Bacterioferritin and an Antibody Fv: A Case Study in Recognition

Target: bacterioferritin, from a Pseudomonadota bacterium (possibly one domain of it): MSEFVLDIESIRDHARQHMKTGAVTDNYKANREAILKIFDSALATEWLCTLRYSQHAKAAEGIHAEPIAAHFAEHAKQEQEHAEMLATRIKQLGGTPHLDPTTIAERSHTQYKECDTLVDMIKENLVAERIAIDVYAQAIRYIGESDPTSRRILESILEVEEEHADDMADLLKAYDVRDKI

Starting antibody, heavy and light variable domains: VH: EVQLQESGPSLVKPSQTLSLTCSVTGDGIIIFGASWIRKFPGNKLEYMGYIKGNGNTYYHPSLKSRISITRDTSKNQHYLQLSSVTTEDTATYYCANYSGRYWGEGTLVTVSA VL: DIVLTQSPATLSVTPGDSVSLSCRASQSIGAYLHWYQQKSHESPRLLIKYVSFLESGIPSRFSGSGSGTDFTLSINSVETEDFGMYFCQQRNNLPWTFGGGTKLEIK

Co-folded model of the target and the binder:
Amino acid sequence: MSEFVLDIESIRDHARQHMKTGAVTDNYKANREAILKIFDSALATEWLCTLRYSQHAKAAEGIHAEPIAAHFAEHAKQEQEHAEMLATRIKQLGGTPHLDPTTIAERSHTQYKECDTLVDMIKENLVAERIAIDVYAQAIRYIGESDPTSRRILESILEVEEEHADDMADLLKAYDVRDKI
Amino acid sequence: EVQLQESGPSLVKPSQTLSLTCSVTGDGIIIFGASWIRKFPGNKLEYMGYIKGNGNTYYHPSLKSRISITRDTSKNQHYLQLSSVTTEDTATYYCANYSGRYWGEGTLVTVSA
Amino acid sequence: DIVLTQSPATLSVTPGDSVSLSCRASQSIGAYLHWYQQKSHESPRLLIKYVSFLESGIPSRFSGSGSGTDFTLSINSVETEDFGMYFCQQRNNLPWTFGGGTKLEIK
């Protein structure tokens, strides 16, 4: 039967042995290298999304631009918060968060496009959100129960990305209605 | 369908701590970011504060010394604690997710001797 | 704190009428204004985000407009299910604030 039982003496002994690592204890059971690679790509993706939404928010023009730009600006802020969460976790896992701007685009799962029209901006951001959703869902399944903290971080980001995708889909639908009038 | 429900005492005495729980059910969705809002008699709404998905909190400046917003994501629950209550804290209390898309049904809390 | 002033406080109408509800901010809030509906014995329901974008499932008779400090919620051909309270909310500056509400009631 699955009772909760601790070998506290072994836990105490291990805690004293490797005090140069913080959150990664001797009993950390996940594939740390794989999780670091997942988080590295996610970090780049979140920063690329921050830049894309930020550029779209400032470049948006036209009769509908101000409300749409406000959507983009809020999403950019949230993507930056996601990037900060991922970078913090990379550090906790003993990795180095990499923000070299010359590598961000190739490490990212999503693409950077500046787009010529508001509707193309909305479409590109929707595509990016749908990519992010699928990637986060697969990463969450991969981590499973082996690293609960890393999993929880990705789950909290996924919730927001799903709302972002719904927002972009709603904007695209509303934009089409306004254009046809 | 995601459903939020507030629970806790409906009557609290002055100087006590008001403790409310927001339980999330339906669709298997976990809510990581949540807000607490209250509606005073006379239909005045006050945004009390939030907890974001990353765990960061915000509290309304007038409540900052008395309020705590926490969560337990394994239970899909969010919590409000408001200490040192007075009759001016009588209101209907709502939880909502951070974006304001999902709201609880609200619970009336009366602060009375 | 940003004060949102809603007018009128009460609006009495007959079903089928078209109405406009006003929300005015004490300083510019750009397009960071949202509208909520609250019917008797119900929780608030998000209607419109960012001035003019209807939340999923909201009927097209609702629309929003405005920018900066002056915002309007319009209902084209009020239905009996529309009666209740309407609140605007700004999310431009913390603390996020609500307007005092407009009660839409049957004449």

Every structure and every binding effect described here is a computational inference, not an observation. Residues are numbered sequentially along each chain as shown.

1. The first candidate combined heavy Y98T, in CDR-H3, with light K49E, in the framework beside CDR-L2. Heavy Y98 made only slight contact with the target's Q78. Light K49 lay against the target's H71 and formed a salt bridge with its D167. With the starting design as the baseline, the pair was predicted to lower affinity for the target by a large margin, so the starting design remained the best design so far. Neither new side chain was placed reliably by the model. A likely reason is charge: K49E puts a negative group where a positive one had faced an aspartate.

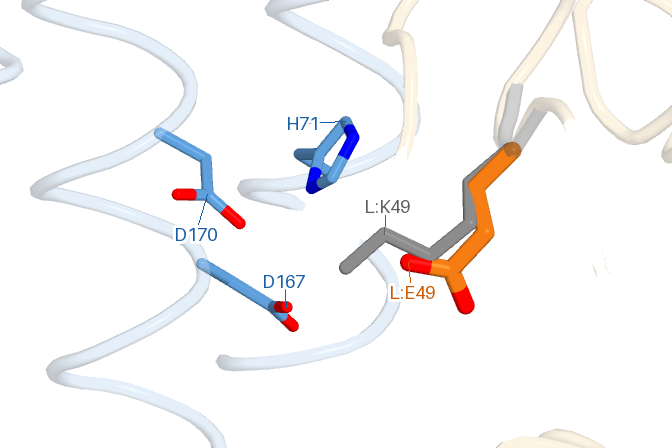
Light K49E laid onto the earlier design's pose, with the old side chain in gray, the new one in orange and the target's H71, D167 and D170 in blue. Throughout, dashed lines are the polar contacts of just the one model drawn; the text counts only contacts that most of the models share.

2. The next candidate carried heavy K52R, in CDR-H2, and heavy R101Y, in CDR-H3. Heavy K52 formed a salt bridge with the target's E81, and heavy R101 formed salt bridges with its D166 and D167. Once both changes were in the sequence, affinity was predicted to be far lower, and the best design so far was kept. The new contacts could not be read with confidence. R101Y gives up a positive charge that had faced two acids, which may have contributed. K52R keeps its charge, so charge alone gives no reason to fault it.

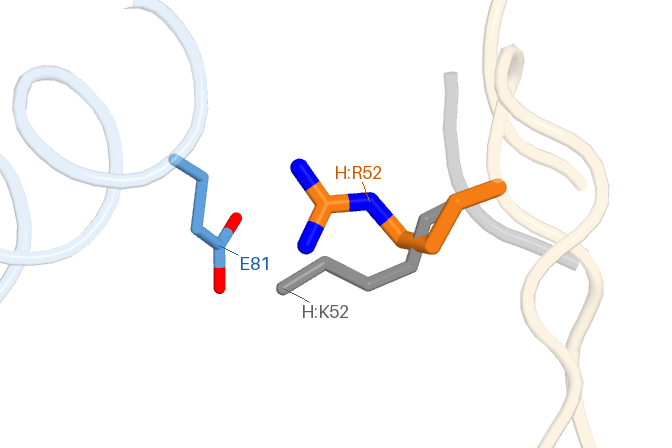
Heavy K52R laid onto the earlier design's pose, with the target's E81.

3. This candidate paired heavy I30T, in CDR-H1, with light Y32F, in CDR-L1. Heavy I30 only grazed the target's E159, while light Y32 rested on its A70. The flag on this pair was a large predicted loss of affinity, and the best design so far stood. Neither replacement had a dependable modelled position. Both changes are modest, Y32F removing just a hydroxyl group, and the known contacts do not explain so large a drop.

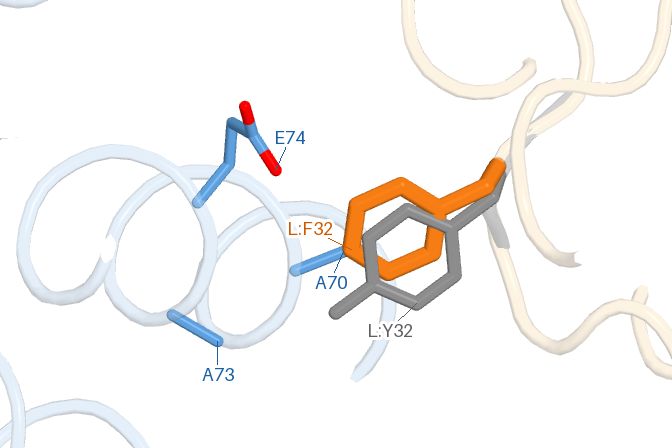
Light Y32F laid onto the earlier design's pose, with the target's A70, A73 and E74.

4. Here two small side chains became tryptophan: heavy N54W, in CDR-H2, and light A31W, in CDR-L1. Heavy N54 sat against the target's M85, and light A31 against its E66 and P67. Introduced into the binder together, the changes gave a predicted affinity that was badly compromised, so they were not carried forward. The model did not settle on a trustworthy placement for either ring. The likely difficulty is size, since each change adds a great deal of bulk at a position already in contact, but the pair does not show which one mattered more.

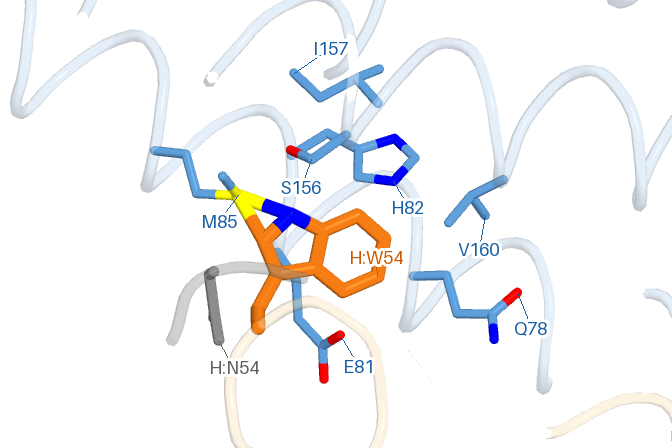
Heavy N54W, with the target's Q78, E81, H82, M85, S156, I157 and V160.

5. The candidate combined heavy F32Y, in CDR-H1, with light F53L, in CDR-L2. Heavy F32 lay against the target's E155, S156 and E159, and its backbone hydrogen-bonded to E159. Light F53 covered P67, I68, H71, L171, A174 and R178 of the target. Against the best design so far, the pair was predicted to keep affinity close to baseline, and it was not adopted. Heavy Y32 kept the backbone bond and added a hydrogen bond to E155. Light L53 still met P67, I68 and L171 but lost the other three residues, and heavy R101 lost its salt bridge with D166. These gains and losses may roughly have offset one another.

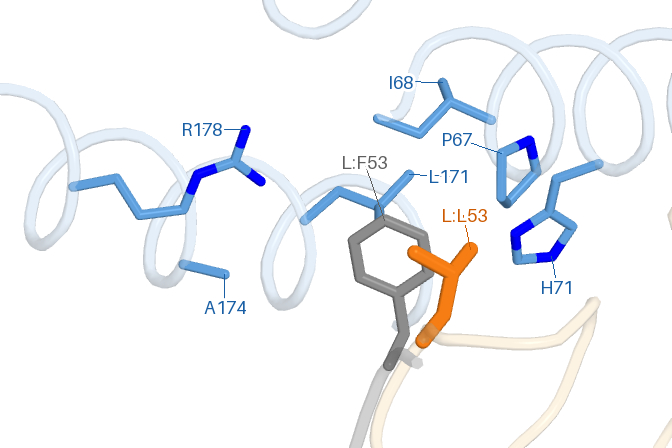
Light F53L, with the target's P67, I68, H71, L171, A174 and R178.

6. Two light-chain changes came next: A31K, in CDR-L1, and F53Q, in CDR-L2. Light A31 touched the target's E66 and P67, and light F53 had the same broad contact with P67, I68, H71, L171, A174 and R178. Once these changes were in the sequence, affinity was predicted to be far lower, and the best design so far was retained. No reliable contacts were available for either new residue. F53Q replaces an aromatic ring with a polar chain over a largely nonpolar patch, a plausible part of the loss, though A31K may have shared in it.

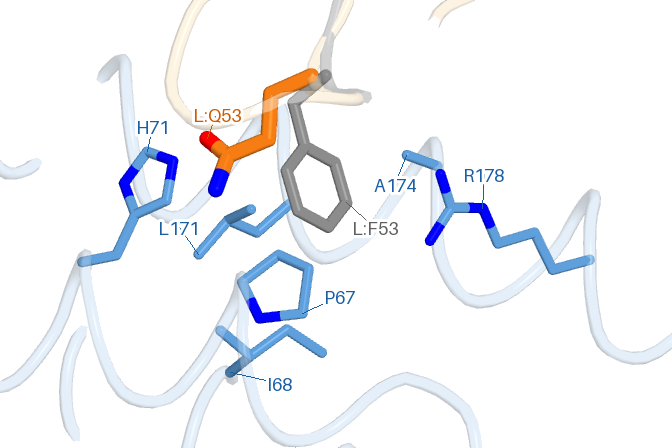
Light F53Q laid onto the earlier design's pose, with the target's P67, I68, H71, L171, A174 and R178.

7. This candidate joined heavy I30R, in CDR-H1, to light S52M, in CDR-L2. Heavy I30 made only slight contact with the target's E159, and light S52 hydrogen-bonded to its R178. The flag on the pair was a plain predicted gain in affinity, and both changes were carried forward into a new best design so far. Heavy R30 formed a salt bridge with the target's E155. Light M52 lay against H64, P67 and R178, while its backbone hydrogen-bonded to R178. New charge pairing and added nonpolar contact are both reasonable explanations, and their shares cannot be separated.

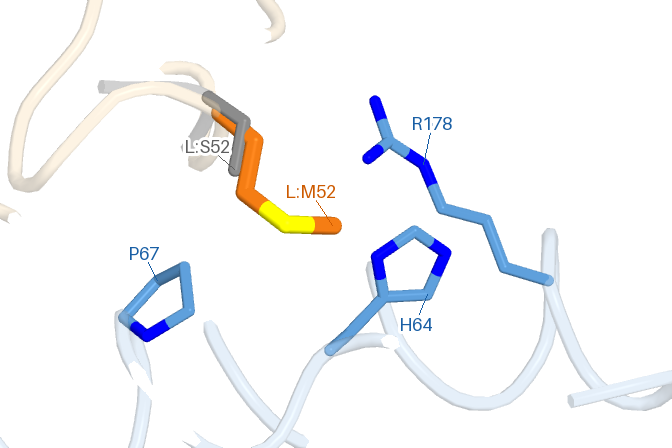
Light S52M, with the target's H64, P67 and R178.

8. Built on that design, the candidate added heavy G33L, in CDR-H1, and light I29V, in CDR-L1. Heavy G33 lightly touched the target's E159, and light I29 had no lasting contact with the target. Introduced into the binder, the pair gave a predicted affinity that was plainly improved, and both changes were carried forward. Heavy L33 now lay against the target's V160, while light V29 still made no lasting contact. Light M52 lost its contact with R178. The new nonpolar contact at V160 is the likelier source of the gain, although I29V was never tested apart from it.

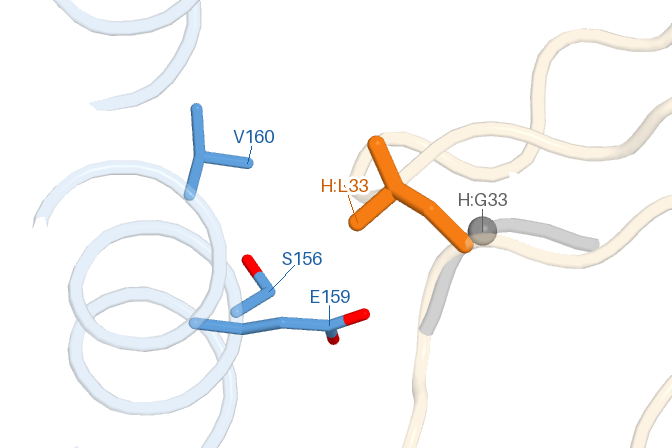
Heavy G33L, with the target's S156, E159 and V160.

9. The candidate changed heavy K52L, in CDR-H2, and light F53I, in CDR-L2. Heavy K52 held its salt bridge with the target's E81, and light F53 now covered P67, I68 and L171. Relative to the best design so far, the pair was predicted to lower affinity for the target by a large margin, and it was dropped. Heavy L52 made no lasting contact with the target, and light I53 kept P67 and L171 but lost I68. Loss of the charge pair with E81 probably contributed, with the smaller side chain at light 53 as a possible second cause.

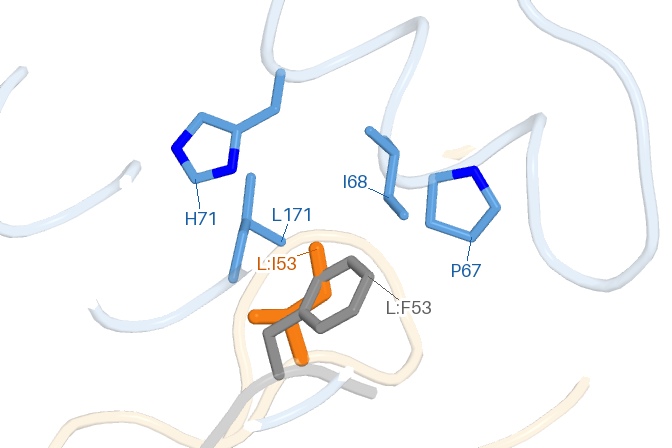
Light F53I, with the target's P67, I68, H71 and L171.

10. Next came heavy I31Y, in CDR-H1, with light G30K, in CDR-L1. Heavy I31 had slight contact with the target's E159, and light G30 had slight contact with its E66. Once these changes were in the sequence, affinity was predicted to be plainly lower, and the best design so far was kept. Heavy Y31 rested more fully on E159, whereas light K30 still only grazed E66. The contacts do not explain the loss: one grew and the other hardly changed.

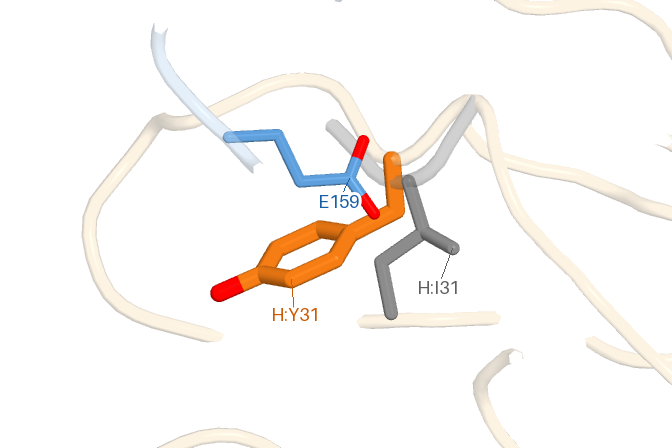
Heavy I31Y, with the target's E159.

11. Two neighbors in CDR-L2 changed together: light Y50D and light F53Y. Light Y50 lay against the target's A70 and H71, and light F53 against its P67, I68 and L171. The flag on the pair was a large predicted loss of affinity, and neither change was adopted. The modelled positions of both new side chains were too uncertain to interpret. Y50D exchanges an aromatic ring for a small acid, which may account for part of the drop. The effect of F53Y alone remains unknown.

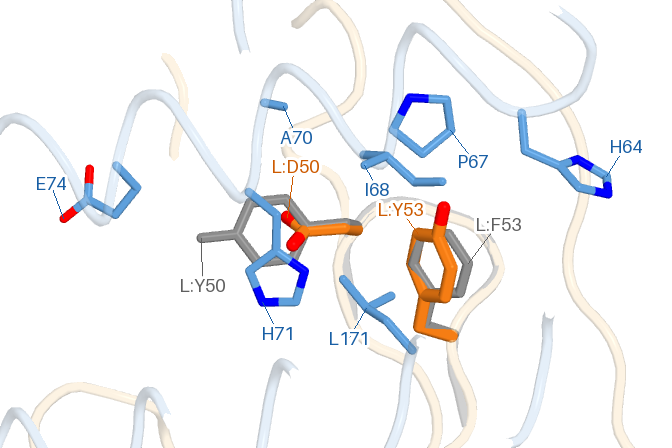
Light F53Y and light Y50D laid onto the earlier design's pose, with the target's H64, P67, I68, A70, H71, E74 and L171.

12. The candidate carried heavy K52H, in CDR-H2, and heavy N97R, in CDR-H3. Heavy K52 formed the salt bridge with the target's E81, and heavy N97 hydrogen-bonded to its E163. Introduced into the binder, the pair gave a predicted affinity that was severely compromised, so the best design so far stood. Neither replacement was positioned with confidence. Histidine is a weaker source of positive charge than lysine, which may have hurt opposite E81. N97R adds a charge that could in principle suit E163, so the contacts offer no clear account of its part.

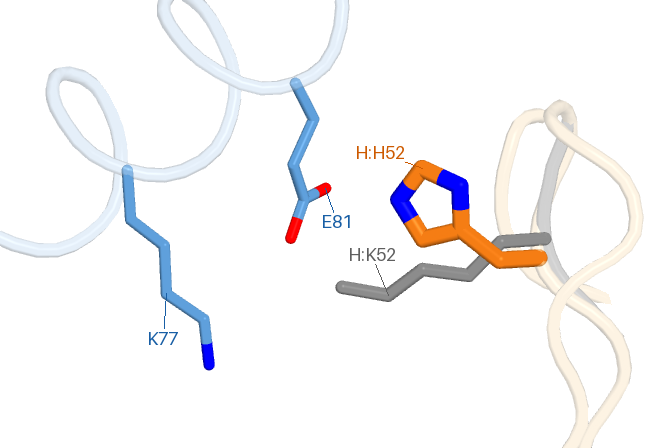
Heavy K52H laid onto the earlier design's pose, with the target's K77 and E81.

13. This candidate changed light M52D and light F53I, both in CDR-L2. Light M52 lay against the target's H64 and P67, and light F53 against its P67, I68 and L171. With the best design so far as the baseline, the pair was predicted to lower affinity plainly, and it was set aside. Light D52 kept P67 but lost H64, and light I53 kept P67 and L171 but lost I68. The likely cost was reduced nonpolar contact, which both changes could have brought about.

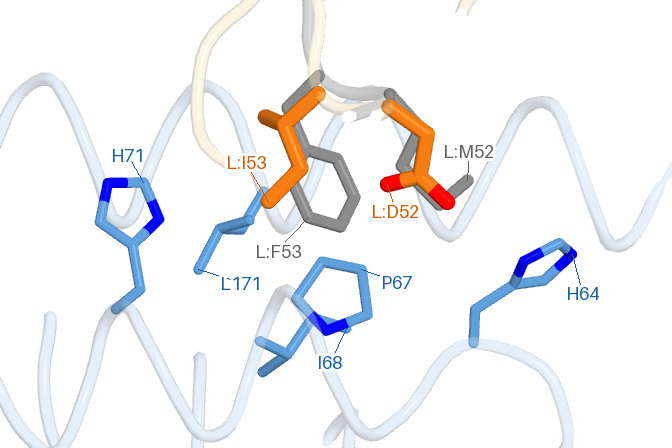
Light F53I and light M52D, with the target's H64, P67, I68, H71 and L171.

14. Here heavy G53S, in CDR-H2, was combined with heavy Y102N, in CDR-H3. Heavy G53 made slight contact with the target's M85 and S156, and heavy Y102 with its E163. Once both changes were in the sequence, affinity was predicted to be plainly lower, and neither was carried forward. Heavy S53 sat more firmly against M85, but heavy N102 had no lasting contact with the target. Losing the tyrosine's slight contact may have mattered, though so small a change in contacts is thin evidence.

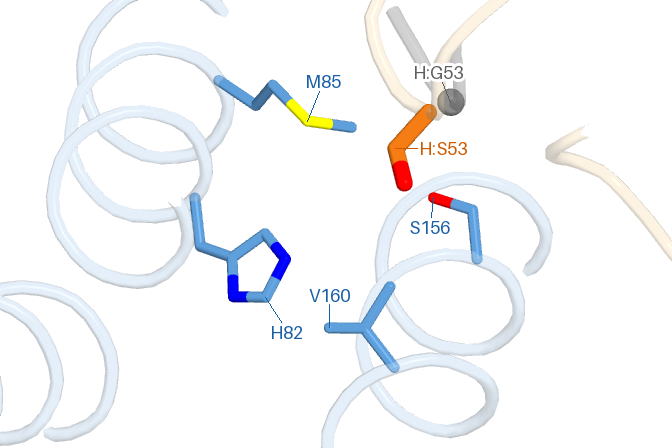
Heavy G53S, with the target's H82, M85, S156 and V160.

15. Two CDR-H1 residues became tyrosine: heavy F32Y and heavy L33Y. Heavy F32 lay against the target's E155 and S156, with its backbone hydrogen-bonded to E159, and heavy L33 lay against V160. The flag on the pair was a predicted no-op, with affinity about the same, and the best design so far was kept. Heavy Y32 retained its earlier contacts, reached R152 and hydrogen-bonded to E155. Heavy Y33 touched S156, E159 and V160, and its backbone hydrogen-bonded to E159. Both sites appear to accept tyrosine, yet the extra contacts brought no predicted benefit.

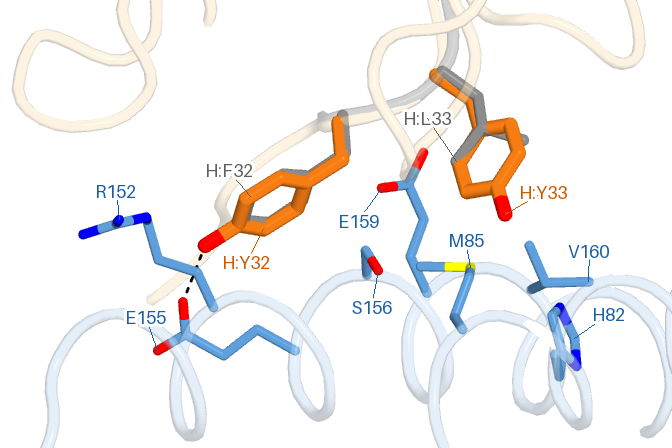
Heavy F32Y and heavy L33Y, with the target's H82, M85, R152, E155, S156, E159 and V160.

16. The candidate changed light Y50E and light L54F, both in CDR-L2. Light Y50 lay against the target's A70 and H71, while light L54 had no lasting contact with the target. Introduced into the binder, the pair gave a predicted affinity that was severely compromised, and the best design so far was unchanged. No dependable contacts could be assigned to either new residue. Replacing the aromatic ring at light 50 with an acid is a likely contributor, but the added bulk of F54 cannot be excluded.

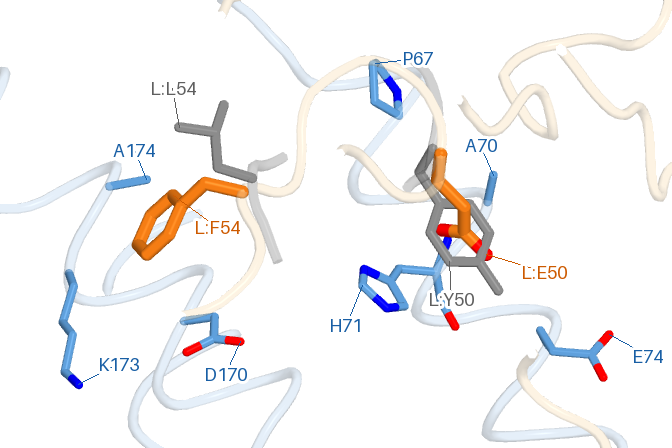
Light Y50E and light L54F laid onto the earlier design's pose, with the target's P67, A70, H71, E74, D170, K173 and A174.

The best design overall was the one reached in trial 8, carrying heavy I30R and G33L and light I29V and S52M. Its predicted affinity was far better than that of the starting design: VH: EVQLQESGPSLVKPSQTLSLTCSVTGDGIRIFLASWIRKFPGNKLEYMGYIKGNGNTYYHPSLKSRISITRDTSKNQHYLQLSSVTTEDTATYYCANYSGRYWGEGTLVTVSA VL: DIVLTQSPATLSVTPGDSVSLSCRASQSVGAYLHWYQQKSHESPRLLIKYVMFLESGIPSRFSGSGSGTDFTLSINSVETEDFGMYFCQQRNNLPWTFGGGTKLEIK

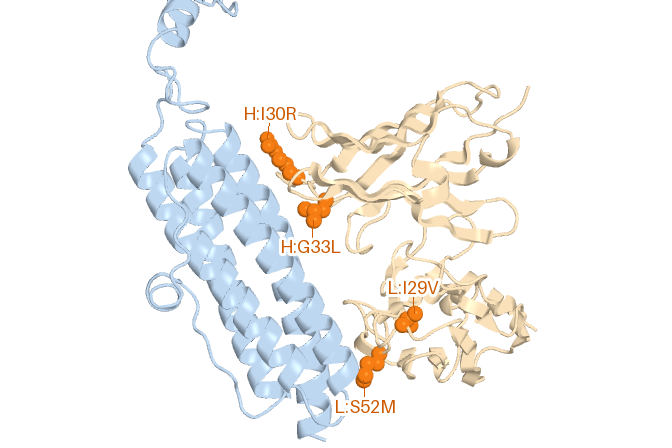
The whole final complex, with the target in pale blue, the binder in pale orange and the side chains that differ from the start as orange spheres.

What the predictions favor on this target is a binder that answers two kinds of surface. The first is acidic. In the final model, heavy R30 pairs with the target's E155, heavy K52 with E81, heavy R101 with E163 and D167, and light K49 with D167. These positions call for positive side chains. Arginine, leucine and histidine at heavy 52 all appeared in candidates with large predicted losses, so lysine is the safest choice there, although each came with a second change. Heavy N97 and S99 add hydrogen bonds to E163.

The second surface is largely nonpolar. Light M52 and F53 meet it around P67, I68 and L171, M52 also reaching H64, while light Y32 and Y50 cover A70, with Y50 also touching H71. On the heavy chain, L33 meets V160 and N54 meets M85. Light 53 favors a large nonpolar side chain: leucine was roughly neutral in its one pairing, while glutamine, isoleucine and tyrosine appeared only in losing pairs. Heavy 32 accepts phenylalanine or tyrosine, and heavy 33 favors leucine over glycine, with tyrosine about as good.

The main thing to avoid is acid on the light-chain side, near the target's D167 and D170. Changes to aspartate or glutamate at light 49, 50 and 52 all fell in candidates with predicted losses. Tryptophan at heavy 54 and light 31 is also a poor prospect. Because every candidate carried two changes, these are preferences to test one at a time, not settled rules.